# Minibinder mutations against D-ribose pyranase

The target was D-ribose pyranase from *Aeromonas salmonicida*.

Target sequence: MKRGVLLNAPLSALVAQMGHTDEITVCDAGLPIPAGPERIDLALMAGTPNLQTVLKALLTDLVVEKVIMASEIKLISPDTHQALLDQIETHSLEQGKPIAIEYCLHEEFKTRSRQSKAIVRSGEITPYANLILCAGVAF

Starting binder sequence: GLNKTPFAFAILELIGDLARQTGDPQAADRLIEDVQAVLRNKSLTDRQLLEEVERAFRENFGADAEAAIVKLREAVRRYQ

In silico complex, binder last:
Amino acid sequence: MKRGVLLNAPLSALVAQMGHTDEITVCDAGLPIPAGPERIDLALMAGTPNLQTVLKALLTDLVVEKVIMASEIKLISPDTHQALLDQIETHSLEQGKPIAIEYCLHEEFKTRSRQSKAIVRSGEITPYANLILCAGVAF
Amino acid sequence: GLNKTPFAFAILELIGDLARQTGDPQAADRLIEDVQAVLRNKSLTDRQLLEEVERAFRENFGADAEAAIVKLREAVRRYQ
């Protein structure tokens, strides 16, 4: 079997193909997914897998230089927002490089997600629990 | 006290309306951050909380915020 945290075949291929500044959207179960990006649907049922589980799997093999979130998460889902910030900070320390955090309104977030290489759908049901990962370089 | 989850949804609707009306999404982002700080302050009474939210609306949108403030006050009356 494949070693390590990330076992999912489409996600492993996605991470291996990510170039500098390429983007991945990781979304809740309800985010509209446009045509264009590869749709990777991991949602099994409401809540499963949650956003943080999908993020943990992706981050194990990905250098991230920036994360984009919708500003609305700060008001509606503050506990989830803080948990995501903590997870991003842990990854920043692990990869040895800072991760910039950018916010935009949810409508702009949806427009920006059209530029993603893939959109990874989780079973997350917390409002505004979505993020865009912007790939960095390991060197 | 005031149920902050329905209140936060009402505030976001008004902020979204202001962003569309004015074409200023950066002012809307600043307003969301200012409102977050107000809602986190557990020492505020419901009246003080509303006053601080109204101040944040005016600071970020000026006179354009006044119609939204009226709607905000109407929404809060339902929770008194």
């Amino acid at each position: 079997m494949k070693r390590g945290v990330l076992l999912n075949a489409p996600l492993s291929a996605l991470v291996a193909q990510m170039g500098h500044t390429d983007e991945i959207t990781v979304c809740d179960a309800g985010l509209p997914i446009p045509a264009g990006p590869e749709r990777i649907d991991l949602a099994l049922m409401a809540g499963t897998p949650n956003l943080q589980t999908v993020l943990k799997a992706l981050l194990t093999d990905l250098v991230v230089e920036k994360v984009i979130m919708a500003s609305e998460i700060k008001l509606i889902s503050p506990d989830t927002h803080q948990a995501l910030l903590d997870q991003i900070e842990t990854h920043s320390l692990e990869q040895g490089k800072p991760i910039a955090i950018e916010y935009c309104l949810h409508e702009e977030f949806k427009t920006r997600s059209r530029q993603s290489k893939a959109i990874v759908r989780s079973g997350e049901i917390t409002p505004y629990a979505n993020l865009i990962l912007c790939a960095g370089v390991a060197f | 006290g005031l149920n902050k989850t329905p209140f936060a949804f009402a505030i976001l609707e008004l902020i979204g309306d202001l962003a569309r009306q004015t074409g200023d999404p950066q002012a809307a982002d600043r307003l969301i951050e200012d409102v977050q700080a107000v809602l986190r302050n557990k020492s505020l009474t419901d009246r003080q909380l509303l006053e601080e939210v109204e101040r944040a609306f005016r600071e970020n949108f000026g006179a354009d915020a006044e119609a939204a403030i009226v709607k905000l006050r109407e929404a809060v009356r339902r929770y008194q």

Every structure and binding outcome here was computed, and none was measured in an experiment.

## 1. Q48E

The first candidate, carrying Q48E in the binder's third helix, scored about the same as the starting sequence, which remained the parent. Neither glutamine nor glutamate made steady contact with the target. Elsewhere, binder Leu12 picked up a contact with target Tyr128, to no apparent benefit.

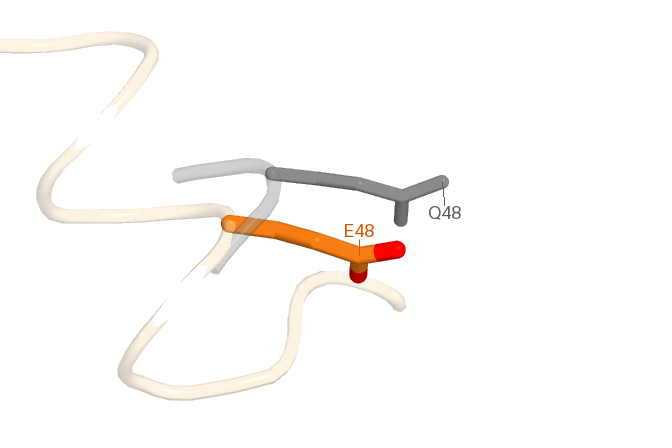
Q48E, with the old side chain gray and the new one orange; target residues, blue in close-ups, are too distant to appear here. Throughout, dashed lines are the polar contacts of just the one model drawn; the text follows the consensus of the predictions, so the two can differ.

## 2. A28E, I32E and V35Q

Together, A28E, I32E and V35Q in helix 2 scored far below the parent sequence. Binder Ala28 had rested against target Leu105, Ile32 against Ser71 and Leu75, and Val35 against Leu75. The mutant could not be placed reliably on the target. Making this nonpolar face polar probably spoiled its fit to the two leucines, though no single mutation could be blamed.

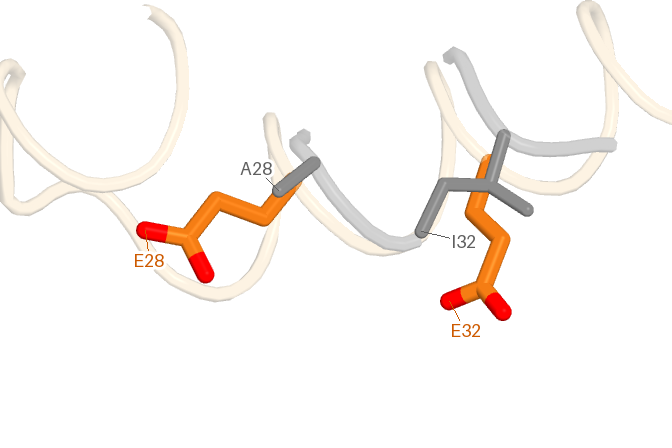
I32E and A28E, with the old binder overlaid on the new pose and no target residue near enough to draw.

## 3. A19F, I32D and Q36Y

Combining A19F in helix 1 with I32D and Q36Y gave a candidate predicted to bind far more weakly. Binder Ala19 had only grazed target Leu105, whereas Gln36 had packed against target Lys74 and Leu75 and hydrogen-bonded to the Lys74 backbone. With these positions and Ile32 changed, no dependable binding arrangement emerged.

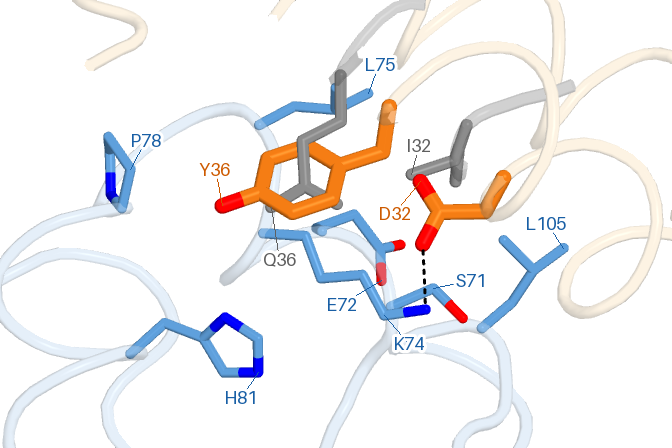
I32D and Q36Y with target Ser71, Glu72, Lys74, Leu75, Pro78, His81 and Leu105.

## 4. I32D

On its own, I32D scored far below the parent sequence. Replacing the isoleucine that touched target Ser71 and Leu75 was enough to leave the binder's placement uncertain. Aspartate is short, charged and costly to remove from water, so this site probably needed a nonpolar side chain. That would also fit both earlier candidates with an acid here.

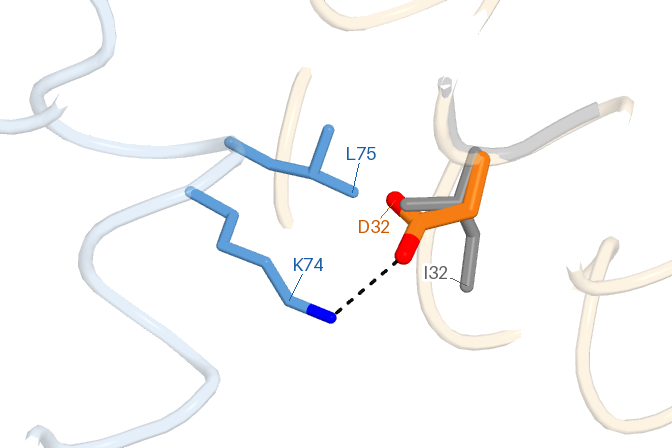
I32D near target Lys74 and Leu75, with the old binder overlaid on the new pose.

## 5. F9I

The helix 1 mutation F9I left predicted binding essentially unchanged and was not kept. Binder Phe9 had packed against target Ile76, while the smaller isoleucine hardly reached it. The aromatic ring's contact apparently contributed little.

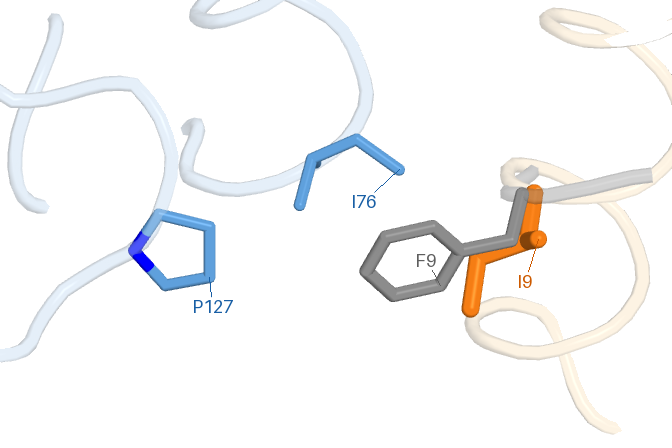
F9I beside target Ile76 and Pro127.

## 6. F9R

With F9R, the candidate scored level with the parent sequence, so Phe9 stayed. Arginine maintained the contact with target Ile76, plausibly through its hydrocarbon stem. Binder Asp29 also gained packing against target Cys104 and a hydrogen bond to the Leu105 backbone, without a net advantage.

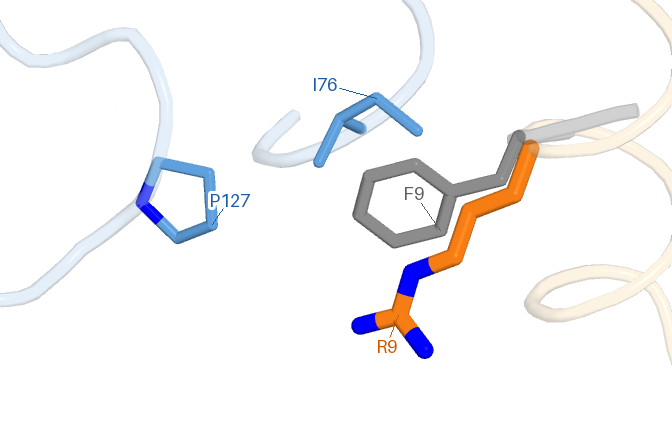
F9R beside target Ile76 and Pro127.

## 7. A8V and L12K

Pairing A8V with L12K in helix 1 made little difference to predicted binding, and neither was retained. Valine, like alanine, touched target Leu75. Lysine preserved Leu12's contacts with target Glu72 and Ile76 but exchanged Leu75 packing for a hydrogen bond to Tyr128. Binder Ala28 and Gln36 lost contact with target Leu105 and Leu75, respectively, so gains and losses may have cancelled.

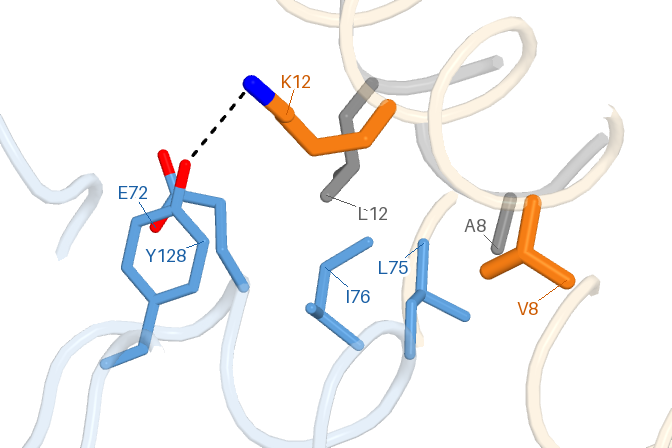
L12K and A8V with target Glu72, Leu75, Ile76 and Tyr128.

## 8. L39Y

L39Y, in helix 2, scored far above the parent sequence and replaced it. Binder Leu39 had scarcely reached target Leu75, whereas tyrosine packed against it. The larger ring probably covered this hydrophobic side chain more fully, outweighing the loss of binder Ile32's contact with the same residue.

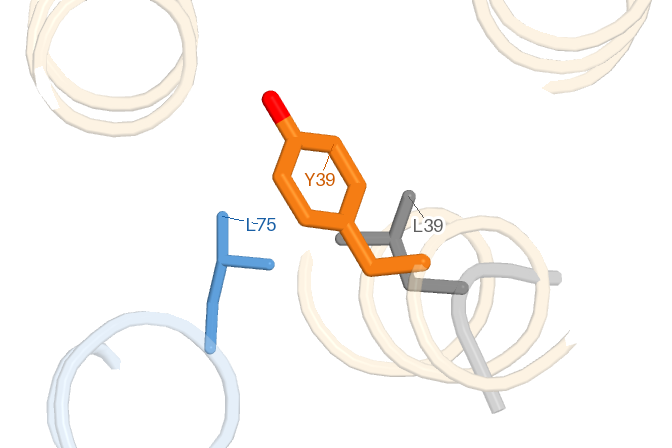
L39Y next to target Leu75.

## 9. D29W and Q36Y

Adding D29W and Q36Y in helix 2 produced a candidate predicted to bind far more weakly. In the parent sequence, binder Asp29 hydrogen-bonded to target Ser71 and formed a salt bridge with Lys74, while Gln36 contacted the Lys74 backbone and Leu75. The mutant's position on the target was uncertain. Lost polar bonds or crowding by either aromatic ring could have been responsible.

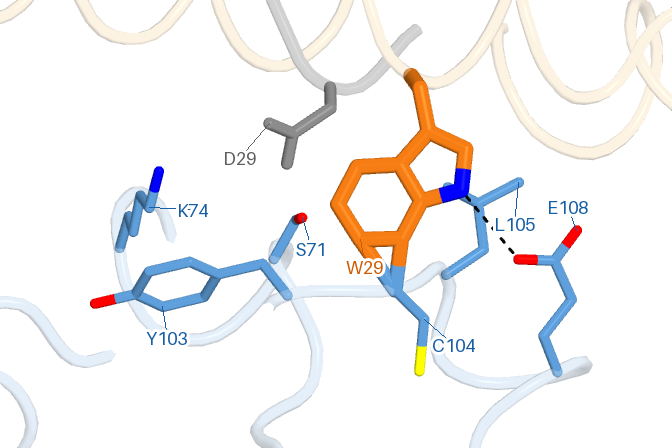
D29W among target Ser71, Lys74, Tyr103, Cys104, Leu105 and Glu108.

## 10. L12V

The L12V candidate was predicted to bind more tightly and became the parent sequence. Binder Leu12 had touched target Glu72, Leu75, Ile76 and Tyr128, while the shorter valine reached only Glu72 and Ile76. These contacts did not explain the improvement.

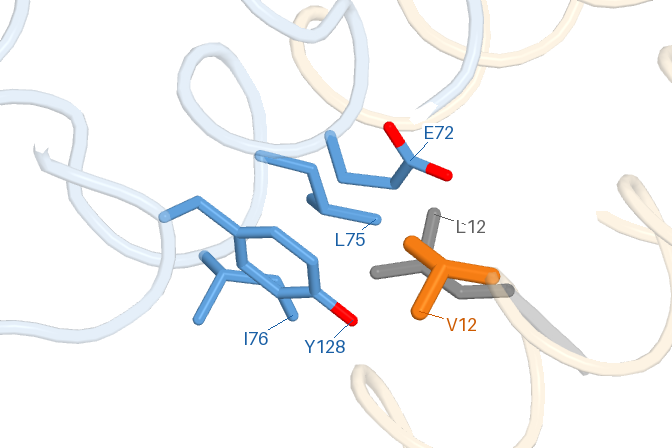
L12V with target Glu72, Leu75, Ile76 and Tyr128.

## 11. T5R

T5R, in helix 1, scored on a par with the parent sequence and was set aside. Binder Thr5 had no lasting target contact, while arginine hydrogen-bonded to the backbone of target Ile76. Competition from water and the cost of restraining a flexible side chain may have offset that bond.

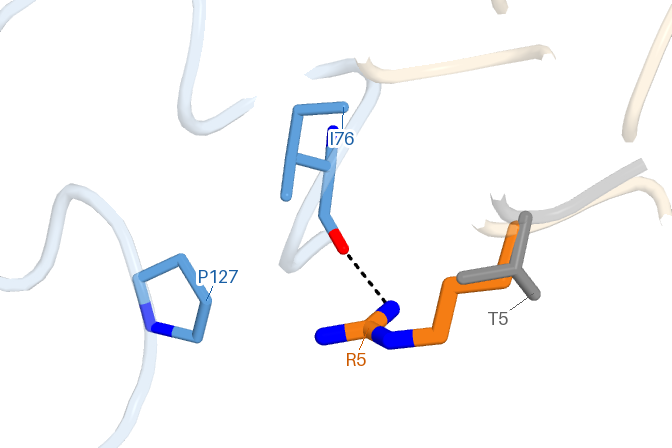
T5R near target Ile76 and Pro127.

## 12. E33D and Q36V

The helix 2 pair E33D and Q36V scored above the parent sequence, and both were carried forward. Binder Asp33 kept glutamate's salt bridge to target Lys74 but not its packing. Val36 lost glutamine's backbone hydrogen bond while still lying against target Lys74 and Leu75. Elsewhere, binder Ile11 reached Leu75 and Asp29 lost its salt bridge. More hydrophobic surroundings for Leu75 may have helped, but neither mutation was tested alone.

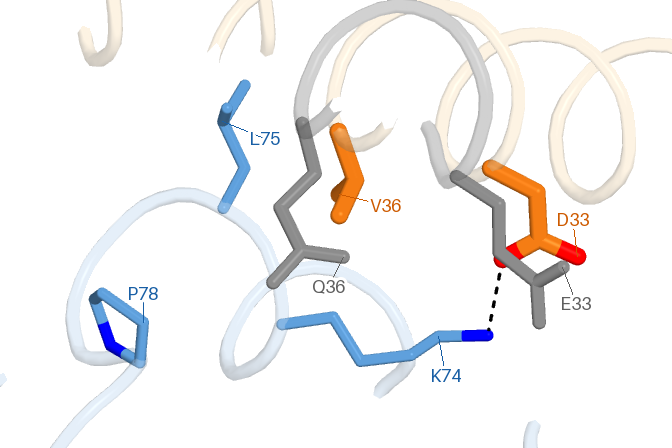
Q36V and E33D with target Lys74, Leu75 and Pro78.

## 13. V12L and D29L

V12L with D29L scored about even with the parent sequence, which stayed in place. Binder Leu12 regained target Leu75 and Tyr128, while position 29 traded its hydrogen bond to target Ser71 for packing against Cys104 and Leu105. Binder Thr5 and Phe9 also gained contacts, and Ile11 lost its contact with Leu75. The broader packing brought no clear predicted gain.

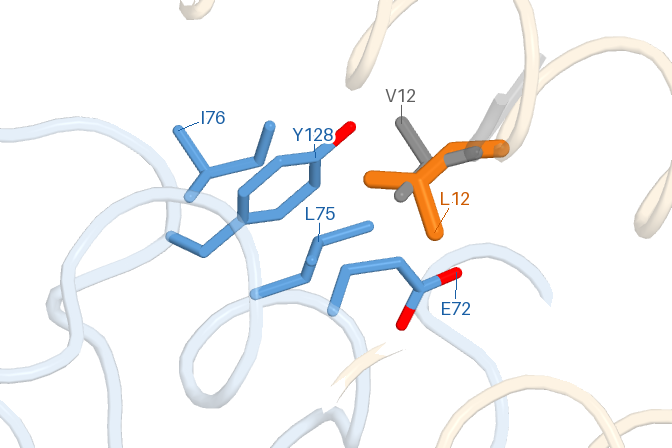
V12L with target Glu72, Leu75, Ile76 and Tyr128.

## 14. A28M, D29L and Y39I

A candidate carrying A28M, D29L and Y39I scored far below the parent sequence. Binder Met28 still touched target Leu105, and Leu29 again met Cys104 and Leu105. However, Ile39 only brushed target Leu75, which also lost binder Ala8 and Ile11 while regaining Ile32. Removing the tyrosine was the likeliest cause, given candidate 8, although its effect was not isolated here.

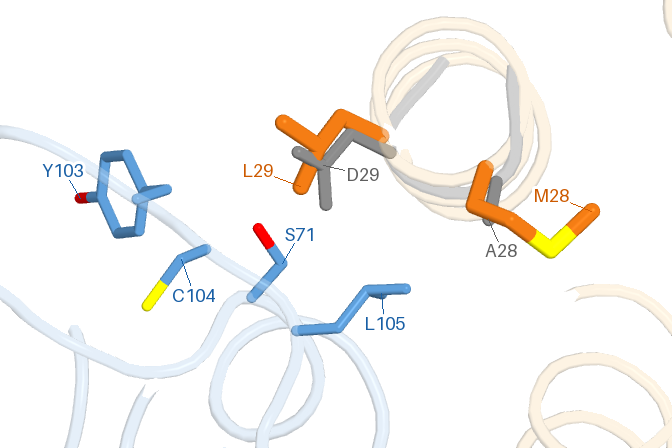
D29L and A28M with target Ser71, Tyr103, Cys104 and Leu105.

## 15. V12L, P25K and D29L

With V12L, P25K and D29L, the binder was predicted to bind slightly more tightly, and all three entered the parent sequence. Both leucines made the contacts seen in candidate 13. In helix 2, binder Pro25 had only skimmed target Leu105, whereas lysine packed against Leu105 and Glu108 and formed a salt bridge with the latter. Only P25K distinguished the two candidates, suggesting that these interactions supplied the small gain.

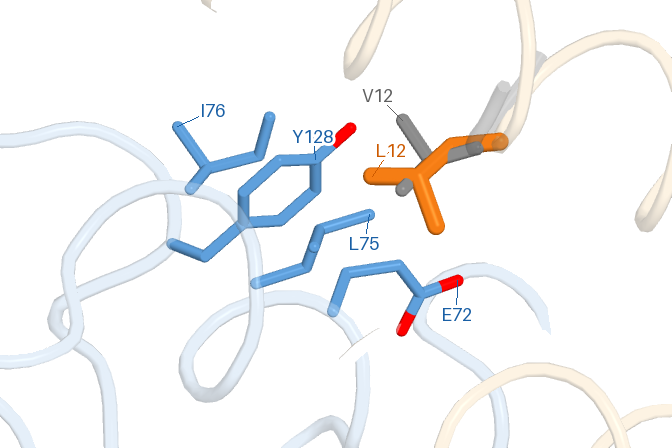
V12L alongside target Glu72, Leu75, Ile76 and Tyr128.

## 16. L12I

Predicted binding held steady with L12I, so leucine stayed. Isoleucine kept the contacts with target Glu72, Leu75 and Ile76 but missed Tyr128, suggesting that this last contact was dispensable.

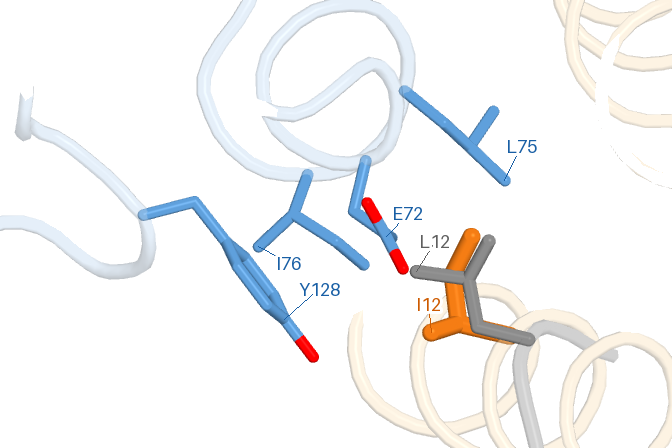
L12I with target Glu72, Leu75, Ile76 and Tyr128.

## 17. A8D

The mutation A8D scored below the parent sequence and was dropped. Binder Asp8 still lay against target Leu75, as alanine had. Placing a carboxylate against leucine probably cost it hydration without supplying a polar partner. Nonpolar valine had been tolerated here, albeit alongside L12K.

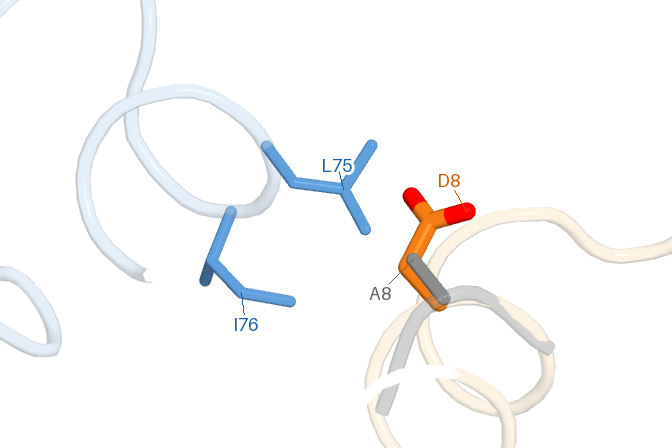
A8D beside target Leu75 and Ile76.

## 18. E59K

Reversing a helix 3 charge with E59K left predicted binding about the same, and the parent sequence stood. Neither side chain engaged the target consistently. Binder Thr5 and Phe9 gained contacts with target Ile76 and Tyr128, respectively, with no evident effect.

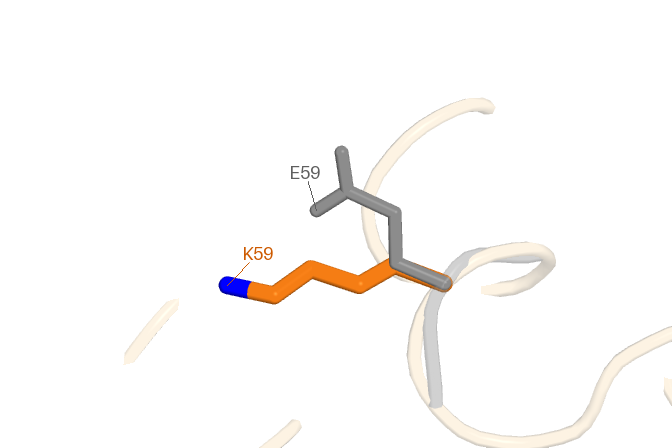
E59K, with no target residue close enough to show.

## 19. V38I

V38I scored much like the parent sequence and was not adopted. Although binder position 38 sat beside Tyr39 in helix 2, neither valine nor isoleucine made sustained target contact. Neighbouring residues in a helix point in different directions, which probably explained the contrast.

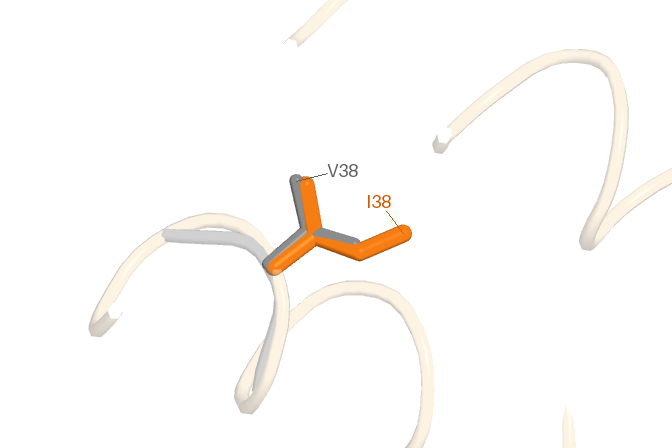
V38I, with no target residue within drawing distance.

## What the predictions favored

The best design was candidate 15, which scored far above the starting sequence and had a confidently predicted interface. It carried P25K, D29L, E33D, Q36V and L39Y, with position 12 back at leucine.

Final binder sequence: GLNKTPFAFAILELIGDLARQTGDKQAALRLIDDVVAVYRNKSLTDRQLLEEVERAFRENFGADAEAAIVKLREAVRRYQ

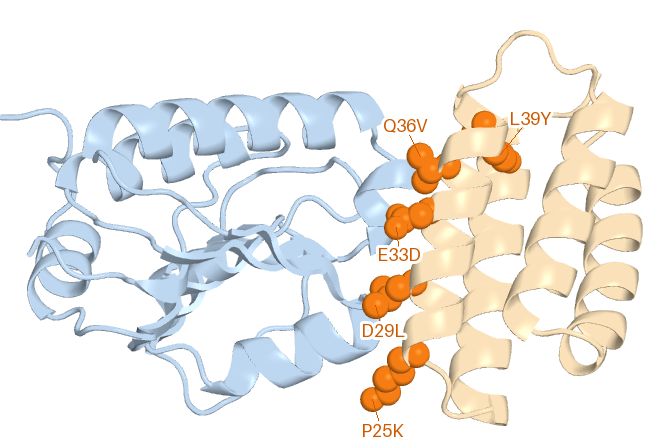
The final complex, with the target pale blue, the binder pale orange and side chains that differ from the start as orange spheres.

Above all, the predictions favored nonpolar cover around target Leu75, supplied by binder Ala8, Leu12, Val35, Val36 and Tyr39. Tyrosine at 39 gave the largest gain, reaching a surface that leucine and isoleucine only grazed. Binder Ile32, finally lying against target Ser71 and Glu72, also appeared important. Position 12 accommodated leucine, valine or isoleucine, with valine ahead of leucine in their one direct comparison, while position 9 tolerated quite different side chains.

Beside this patch, binder Ala28 and Leu29 offered nonpolar surfaces to target Leu105, although Leu29 showed no demonstrated advantage of its own. Charges suited positions with an opposite partner: binder Asp33 with target Lys74, and binder Lys25 with target Glu108.

The predictions argued against acids at binder positions 8 and 32 and, less conclusively, against shrinking Tyr39 or placing bulky aromatics at 29 and 36 together. Mutations away from the interface made little difference, and extra contacts alone were a poor guide to tighter predicted binding.